Editing a nanobody against a RelE/StbE toxin

The target was a bacterial RelE/StbE replicon stabilization toxin.

Target sequence: MSKDNTHKITWTNKAQKDLRKIPINNVKQILIKIDELEHPRNKWSKKIEKLAKHQYDYRMRVGNYRVMFDLNKTAKIVHIEKIGKRDGNTY

Starting nanobody, numbered sequentially rather than by an antibody scheme: QVQLVESGGGLVQAEGSLRLSCLVSGDGFSNARLGWYRQAPGKQREFVARIYILDVKFYADSVRGRFTISKDNSKKTLYLQMGSLQPEDTAVYYCRLRNIGDYWGQGTQVTVSS

The structures here were computed rather than measured, so read every effect on binding as a prediction.

1. The first edit was I53L, in CDR2, where the binder's isoleucine rested against target W11. This mutant was predicted to bind far more weakly than the starting design, which was kept. No reliable bound arrangement emerged, so there were no new contacts to examine. Leucine is as large and as hydrophobic as isoleucine but branches one carbon farther from the backbone, which suggests that shape mattered at this spot.

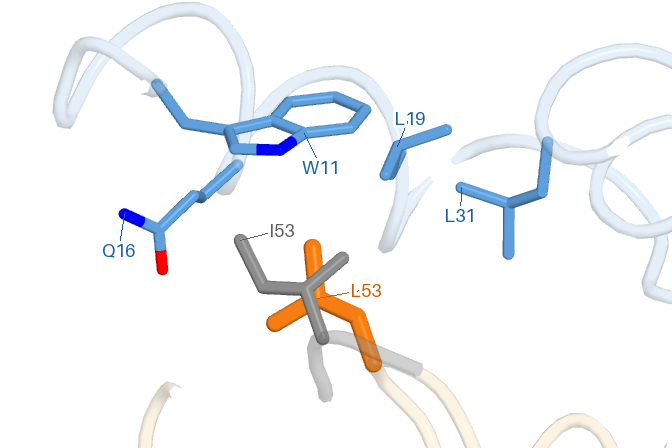
I53L beside target W11, Q16, L19 and L31, with the old side chain in gray, the new one in orange and the target's residues in blue. Only one of the repeated predictions is pictured each time, with dashes for its possible hydrogen bonds; the text counts only contacts that most of the models share.

2. N99G removed the side chain of a CDR3 asparagine that lay against target K8. The modelled interaction got stronger, and this mutant became the best design so far. The glycine only grazed K8 and I9 of the target, so added contact did not explain the gain. Glycine takes up little room and allows backbone angles that other residues find costly, and either property may have helped the loop settle beside the target's K8 strand.

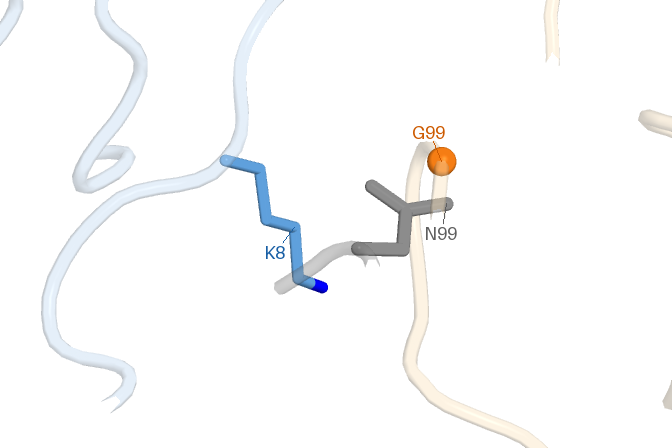
N99G next to target K8.

3. Two CDR2 edits came together, I53V and F58S. In the best design so far, binder I53 touched target W11 and L19, while F58 lay against K28 and I32 on a target helix. The pair was predicted to be severely damaging and was dropped. The complex could not be modelled with confidence. Both edits took away nonpolar surface, a methyl group at 53 and a whole ring at 58, which probably left the hydrophobic patch poorly covered. Their separate shares of the loss were unknown.

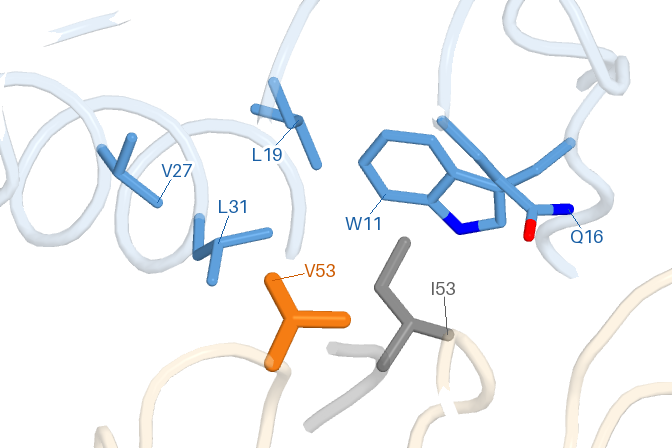
I53V among target W11, Q16, L19, V27 and L31.

4. This mutant combined R98K and D102S in CDR3. Binder R98 formed a salt bridge with target E38 and a hydrogen bond to the backbone of target H7, whereas D102 had no lasting contact with the toxin. The edits were predicted to be tolerated, with about the same affinity, and were not carried forward. K98 still lay against E38, though without the salt bridge or the bond to H7, and S102 brushed target K3. Keeping a positive charge near E38 may have been enough, although the serine could also have offset a loss.

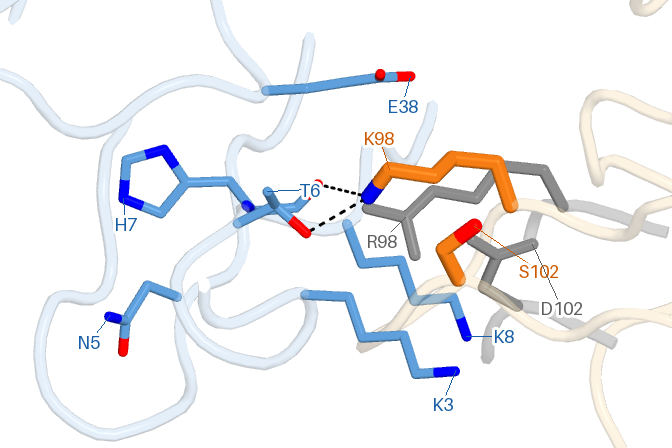
R98K and D102S with target K3, N5, T6, H7, K8 and E38.

5. I100W put a large aromatic side chain into CDR3, at a residue whose backbone was hydrogen-bonded to target K8. Predicted affinity was essentially unchanged, so the best design so far kept its isoleucine. The tryptophan spread across target K8, A75, K76 and I77, but the backbone hydrogen bond was gone. There appeared to be room for the ring, and the added surface may simply have balanced the lost bond.

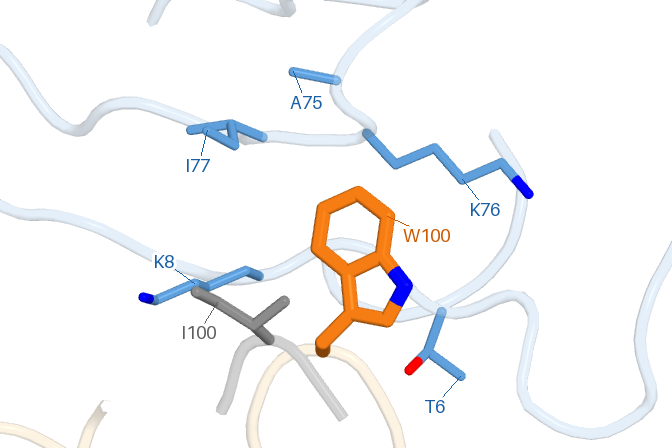
I100W with target T6, K8, A75, K76 and I77, shown with the old binder laid onto the new pose.

6. Next came F58Y in CDR2 with G101D in CDR3. The binder's F58 covered target K28 and I32, and G101 made only glancing contact with target K8. The mutant was expected to reduce affinity sharply and was set aside. Y58 kept I32 but lost K28, and D101 found no steady partner, even with a lysine in the vicinity. The added hydroxyl may have shifted the ring, or the aspartate may have restricted a loop that relied on glycine. This mutant could not separate the two possibilities.

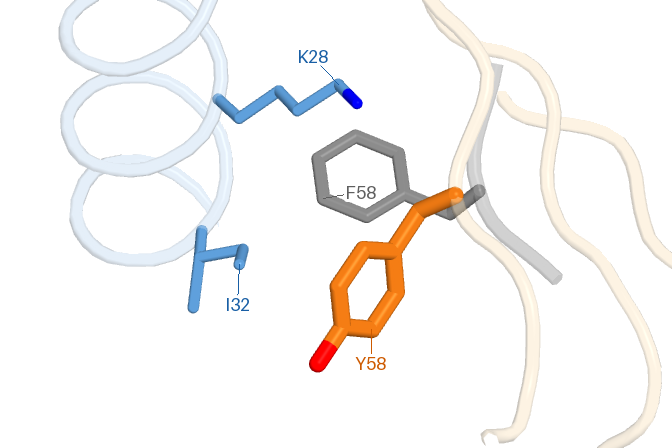
F58Y beside target K28 and I32.

7. I53W and R98Y introduced aromatic rings into CDR2 and CDR3. Binder I53 had been nestled against target W11 and L19, and R98 had been bonded to E38 and the H7 backbone of the target. The modelled interaction got much weaker, and neither edit was kept. No trustworthy placement of the binder was found. Tryptophan may have overfilled a site already sensitive to shape, and tyrosine could not supply the positive charge that paired with E38. Either might have been enough to cause the loss.

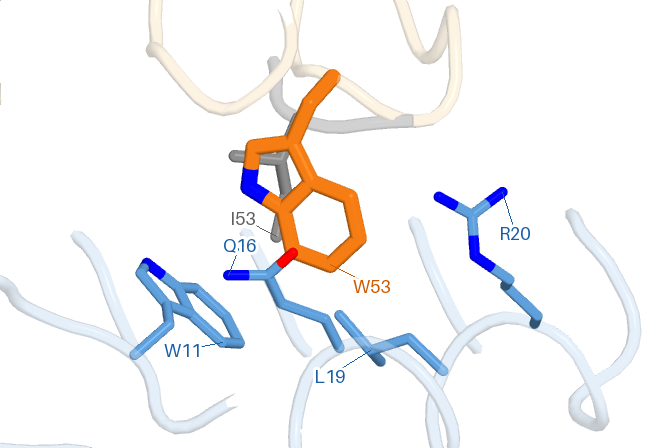
I53W with target W11, Q16, L19 and R20.

8. Two binder arginines became lysines, R33K in CDR1 and R96K in CDR3. R33 formed salt bridges with target D35 and E38, while R96 had no consistent contact with the target. This mutant was predicted to bind far more tightly and took over as the best design so far, with N99G retained. K33 kept the salt bridges and also settled against D35, and binder I100 gained contact with target K76. K96 stayed clear of the target. The slimmer tip of lysine may have fitted the acidic helix face better, but an indirect effect of K96 on CDR3 was also possible, so the credit belonged to the pair.

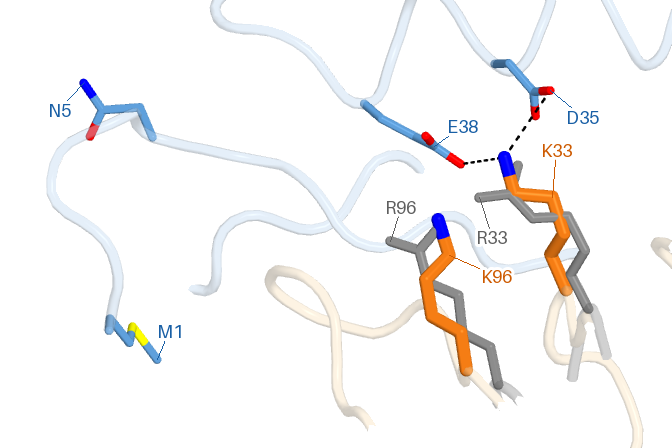
R33K and R96K with target M1, N5, D35 and E38.

9. G99D and G101V replaced both CDR3 glycines. G99 skimmed target H7 and K8, and G101 skimmed target T6. Together the edits were expected to reduce affinity, and the glycines stayed. D99 lay against target K8 and formed a salt bridge with it, binder I100 also picked up K8, and V101 lightly touched target M1 and S2. Meanwhile binder K33 lost its close fit against target D35. The new charge pair apparently did not make up for the cost of a bulkier, less flexible loop.

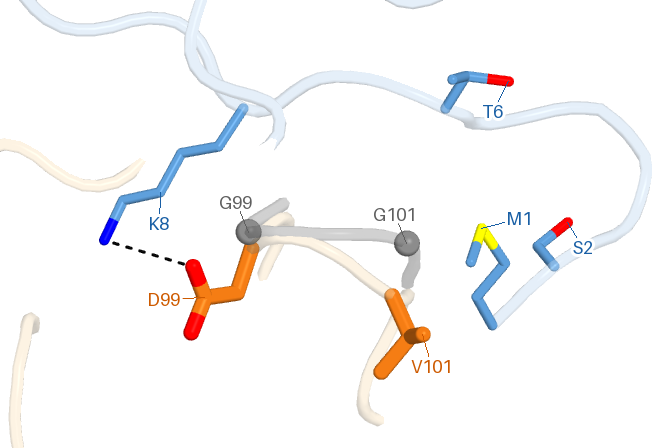
G99D and G101V with target M1, S2, T6 and K8.

10. F58Y was tried again, this time with R98Q. Binder F58 rested on target K28 and I32, and R98 lay along target E38, salt-bridging its side chain and hydrogen-bonding to its backbone. The combination was predicted to be highly damaging and was discarded. Y58 again touched I32 but not K28. Q98 still contacted and hydrogen-bonded to E38, but being neutral it could not form a salt bridge. Elsewhere, binder W104 gained target M1 and binder I100 lost target K76. Both the missing charge and the altered ring contact were plausible causes. Tyrosine at 58 had now appeared in two poor mutants, though never alone.

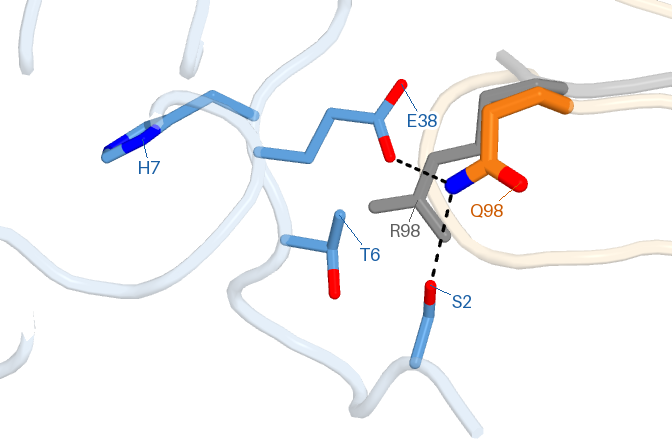
R98Q with target S2, T6, H7 and E38.

11. Y52F removed just a hydroxyl group from CDR2. The binder's tyrosine lay against target L31 and D35 and made a hydrogen bond to D35. Without that group the design was predicted to bind much more weakly, so Y52 was retained. The phenylalanine still touched L31 but lost all contact with D35. Since nothing else was changed, this was good evidence that the hydroxyl mattered, probably by securing the ring at the boundary between the target's hydrophobic and acidic surfaces.

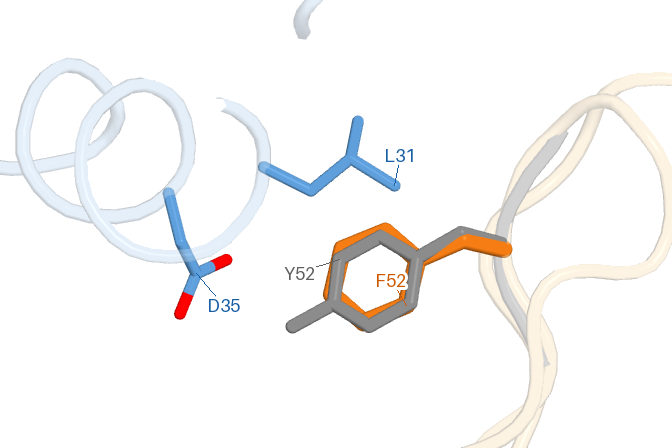
Y52F beside target L31 and D35.

12. G99S added a small polar side chain where the binder's glycine passed lightly over target H7 and K8. The modelled interaction got far weaker, and the edit was dropped. The serine itself barely reached K8, but other binder residues were affected: I100 traded target K76 for K8, and K33 no longer sat snugly on target D35. Even a small side chain here seemed to alter how CDR3 lay on the target, with effects reaching CDR1.

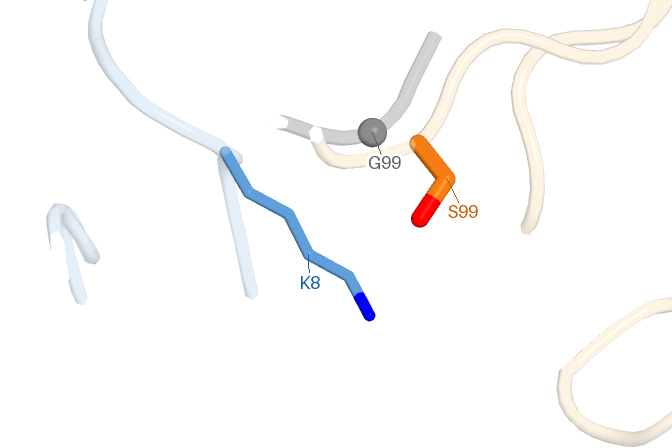
G99S next to target K8.

13. I100L changed the branching of the CDR3 residue that leaned on target K76. The swap was predicted to be tolerated, with no clear gain or loss, and the best design so far was unchanged. Leucine kept K76, added target K8 and made a hydrogen bond from its backbone to target T6. These extra contacts brought no evident benefit. The same swap had been very costly at 53, so position 100 was probably the more open and forgiving site.

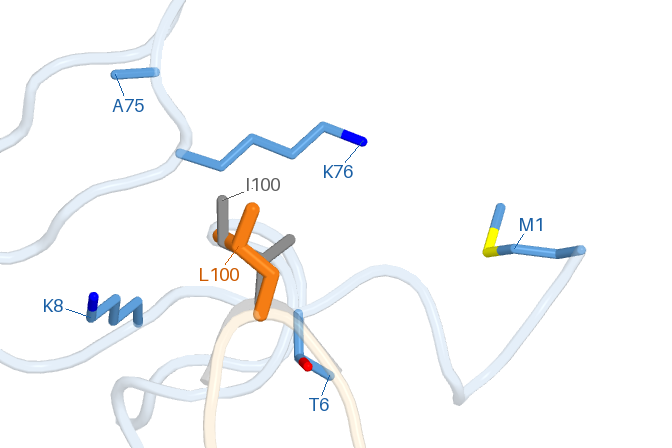
I100L with target M1, T6, K8, A75 and K76.

14. L54Y replaced a CDR2 leucine that sat against L19 and R20 on a target helix. A large drop in affinity was predicted, and the leucine stayed. The modelling gave no dependable complex, so contacts could not explain the result. A likely reading was that a compact aliphatic side chain suited L19 and the hydrocarbon stem of R20, while the longer, rigid tyrosine did not fit.

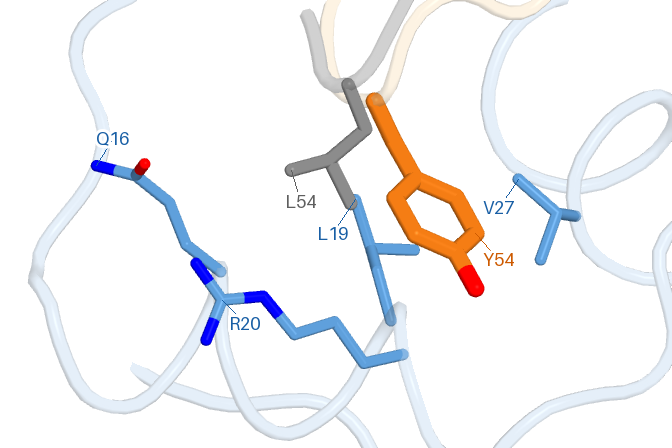
L54Y with target Q16, L19, R20 and V27.

15. V56T in CDR2 was paired with G101R in CDR3. Binder V56 touched target I24, K28 and L31, and G101 was in faint contact with target T6. This mutant was predicted to bind far more weakly and was not adopted. T56 kept K28 and L31 but lost I24, and R101 only brushed target D4. Binder I53 gained target L31, and the backbones of binder G99 and I100 hydrogen-bonded to target N5, while binder K33 lost its snug contact with target D35. Threonine resembles valine in shape, but its hydroxyl may have been poorly suited to this nonpolar spot. The new backbone bonds also suggested that CDR3 sat differently, so the arginine could have contributed.

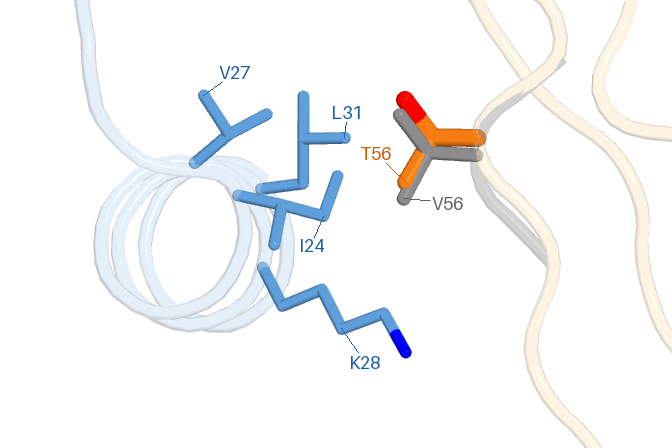
V56T among target I24, V27, K28 and L31.

16. I100W returned, now in a binder carrying K33 and K96, where I100 rested on target K76. This time it was predicted to be advantageous, and the mutant became the best design so far. The tryptophan lay against target K8, K76 and I77 and hydrogen-bonded to the backbone of A75 and K76. An indole offers both a broad face and an NH donor, and here it seemed able to use both. In mutant 5 it had made no such bonds and had cost an existing one, so the two lysine edits may have changed what this position could gain.

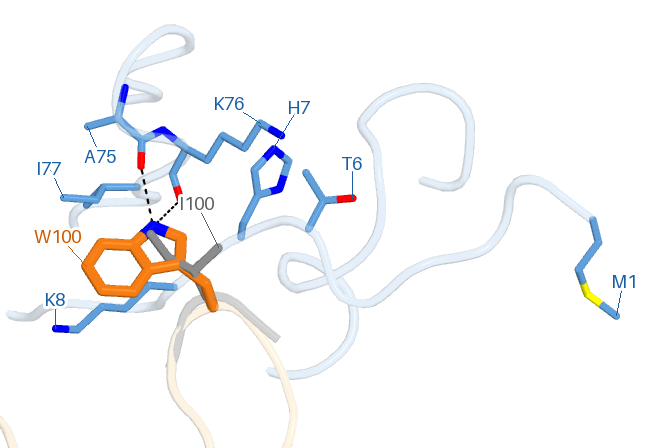
I100W with target M1, T6, H7, K8, A75, K76 and I77.

17. G99Y placed a ring next to the binder's new tryptophan, at the glycine that grazed target H7 and K8. The edit was expected to reduce affinity greatly and was not kept. Y99 made fuller contact with target K8, but binder W100 lost its hydrogen bonds to the backbone of target A75 and K76. As with the other side chains tried at 99, the likely problem was a disturbed loop, here at the expense of the neighboring residue's fit.

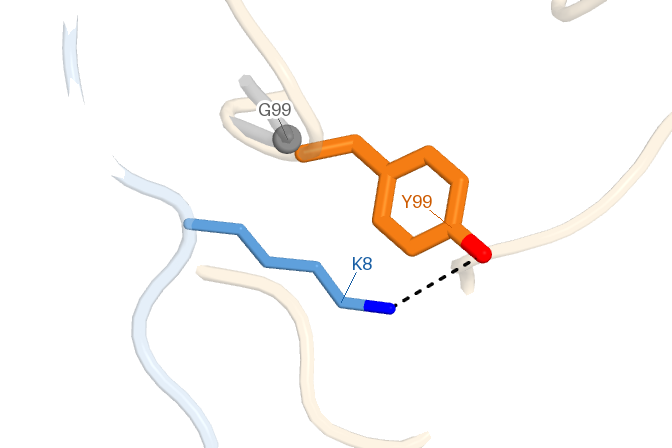
G99Y next to target K8.

The best design overall was mutant 16, which carried R33K, R96K, N99G and I100W. It was predicted to bind far more tightly than the starting nanobody, and its interface was modelled with confidence.

Final sequence: QVQLVESGGGLVQAEGSLRLSCLVSGDGFSNAKLGWYRQAPGKQREFVARIYILDVKFYADSVRGRFTISKDNSKKTLYLQMGSLQPEDTAVYYCKLRGWGDYWGQGTQVTVSS

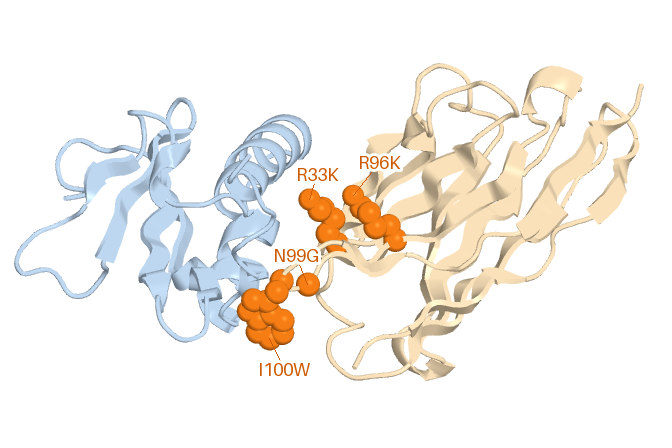
The whole final complex, with the target in pale blue, the binder in pale orange and the side chains that differ from the start as orange spheres.

Against this target, the predictions favored closely fitted hydrophobic side chains in the binder's CDR2: I53 on target W11 and L19, L54 on L19 and R20, V56 on I24, K28 and L31, and F58 on K28 and I32. They argued against reshaping 53 or enlarging 54. Polar replacements at 56 and 58 also fared badly, though only in combination with other edits. For the target's acidic D35 and E38, they favored a tyrosine with its hydroxyl at binder position 52, lysine at 33 (tested only with K96) and a positive charge at 98, where arginine was retained.

In CDR3, the predictions favored glycine at 99 and, once K33 and K96 were present, tryptophan at 100 reaching the target's K8 and its A75 to I77 segment. Glycine at 101 was the safer choice too, although it was never changed alone. They disfavored every side chain tried at 99, even those that made more contact with target K8.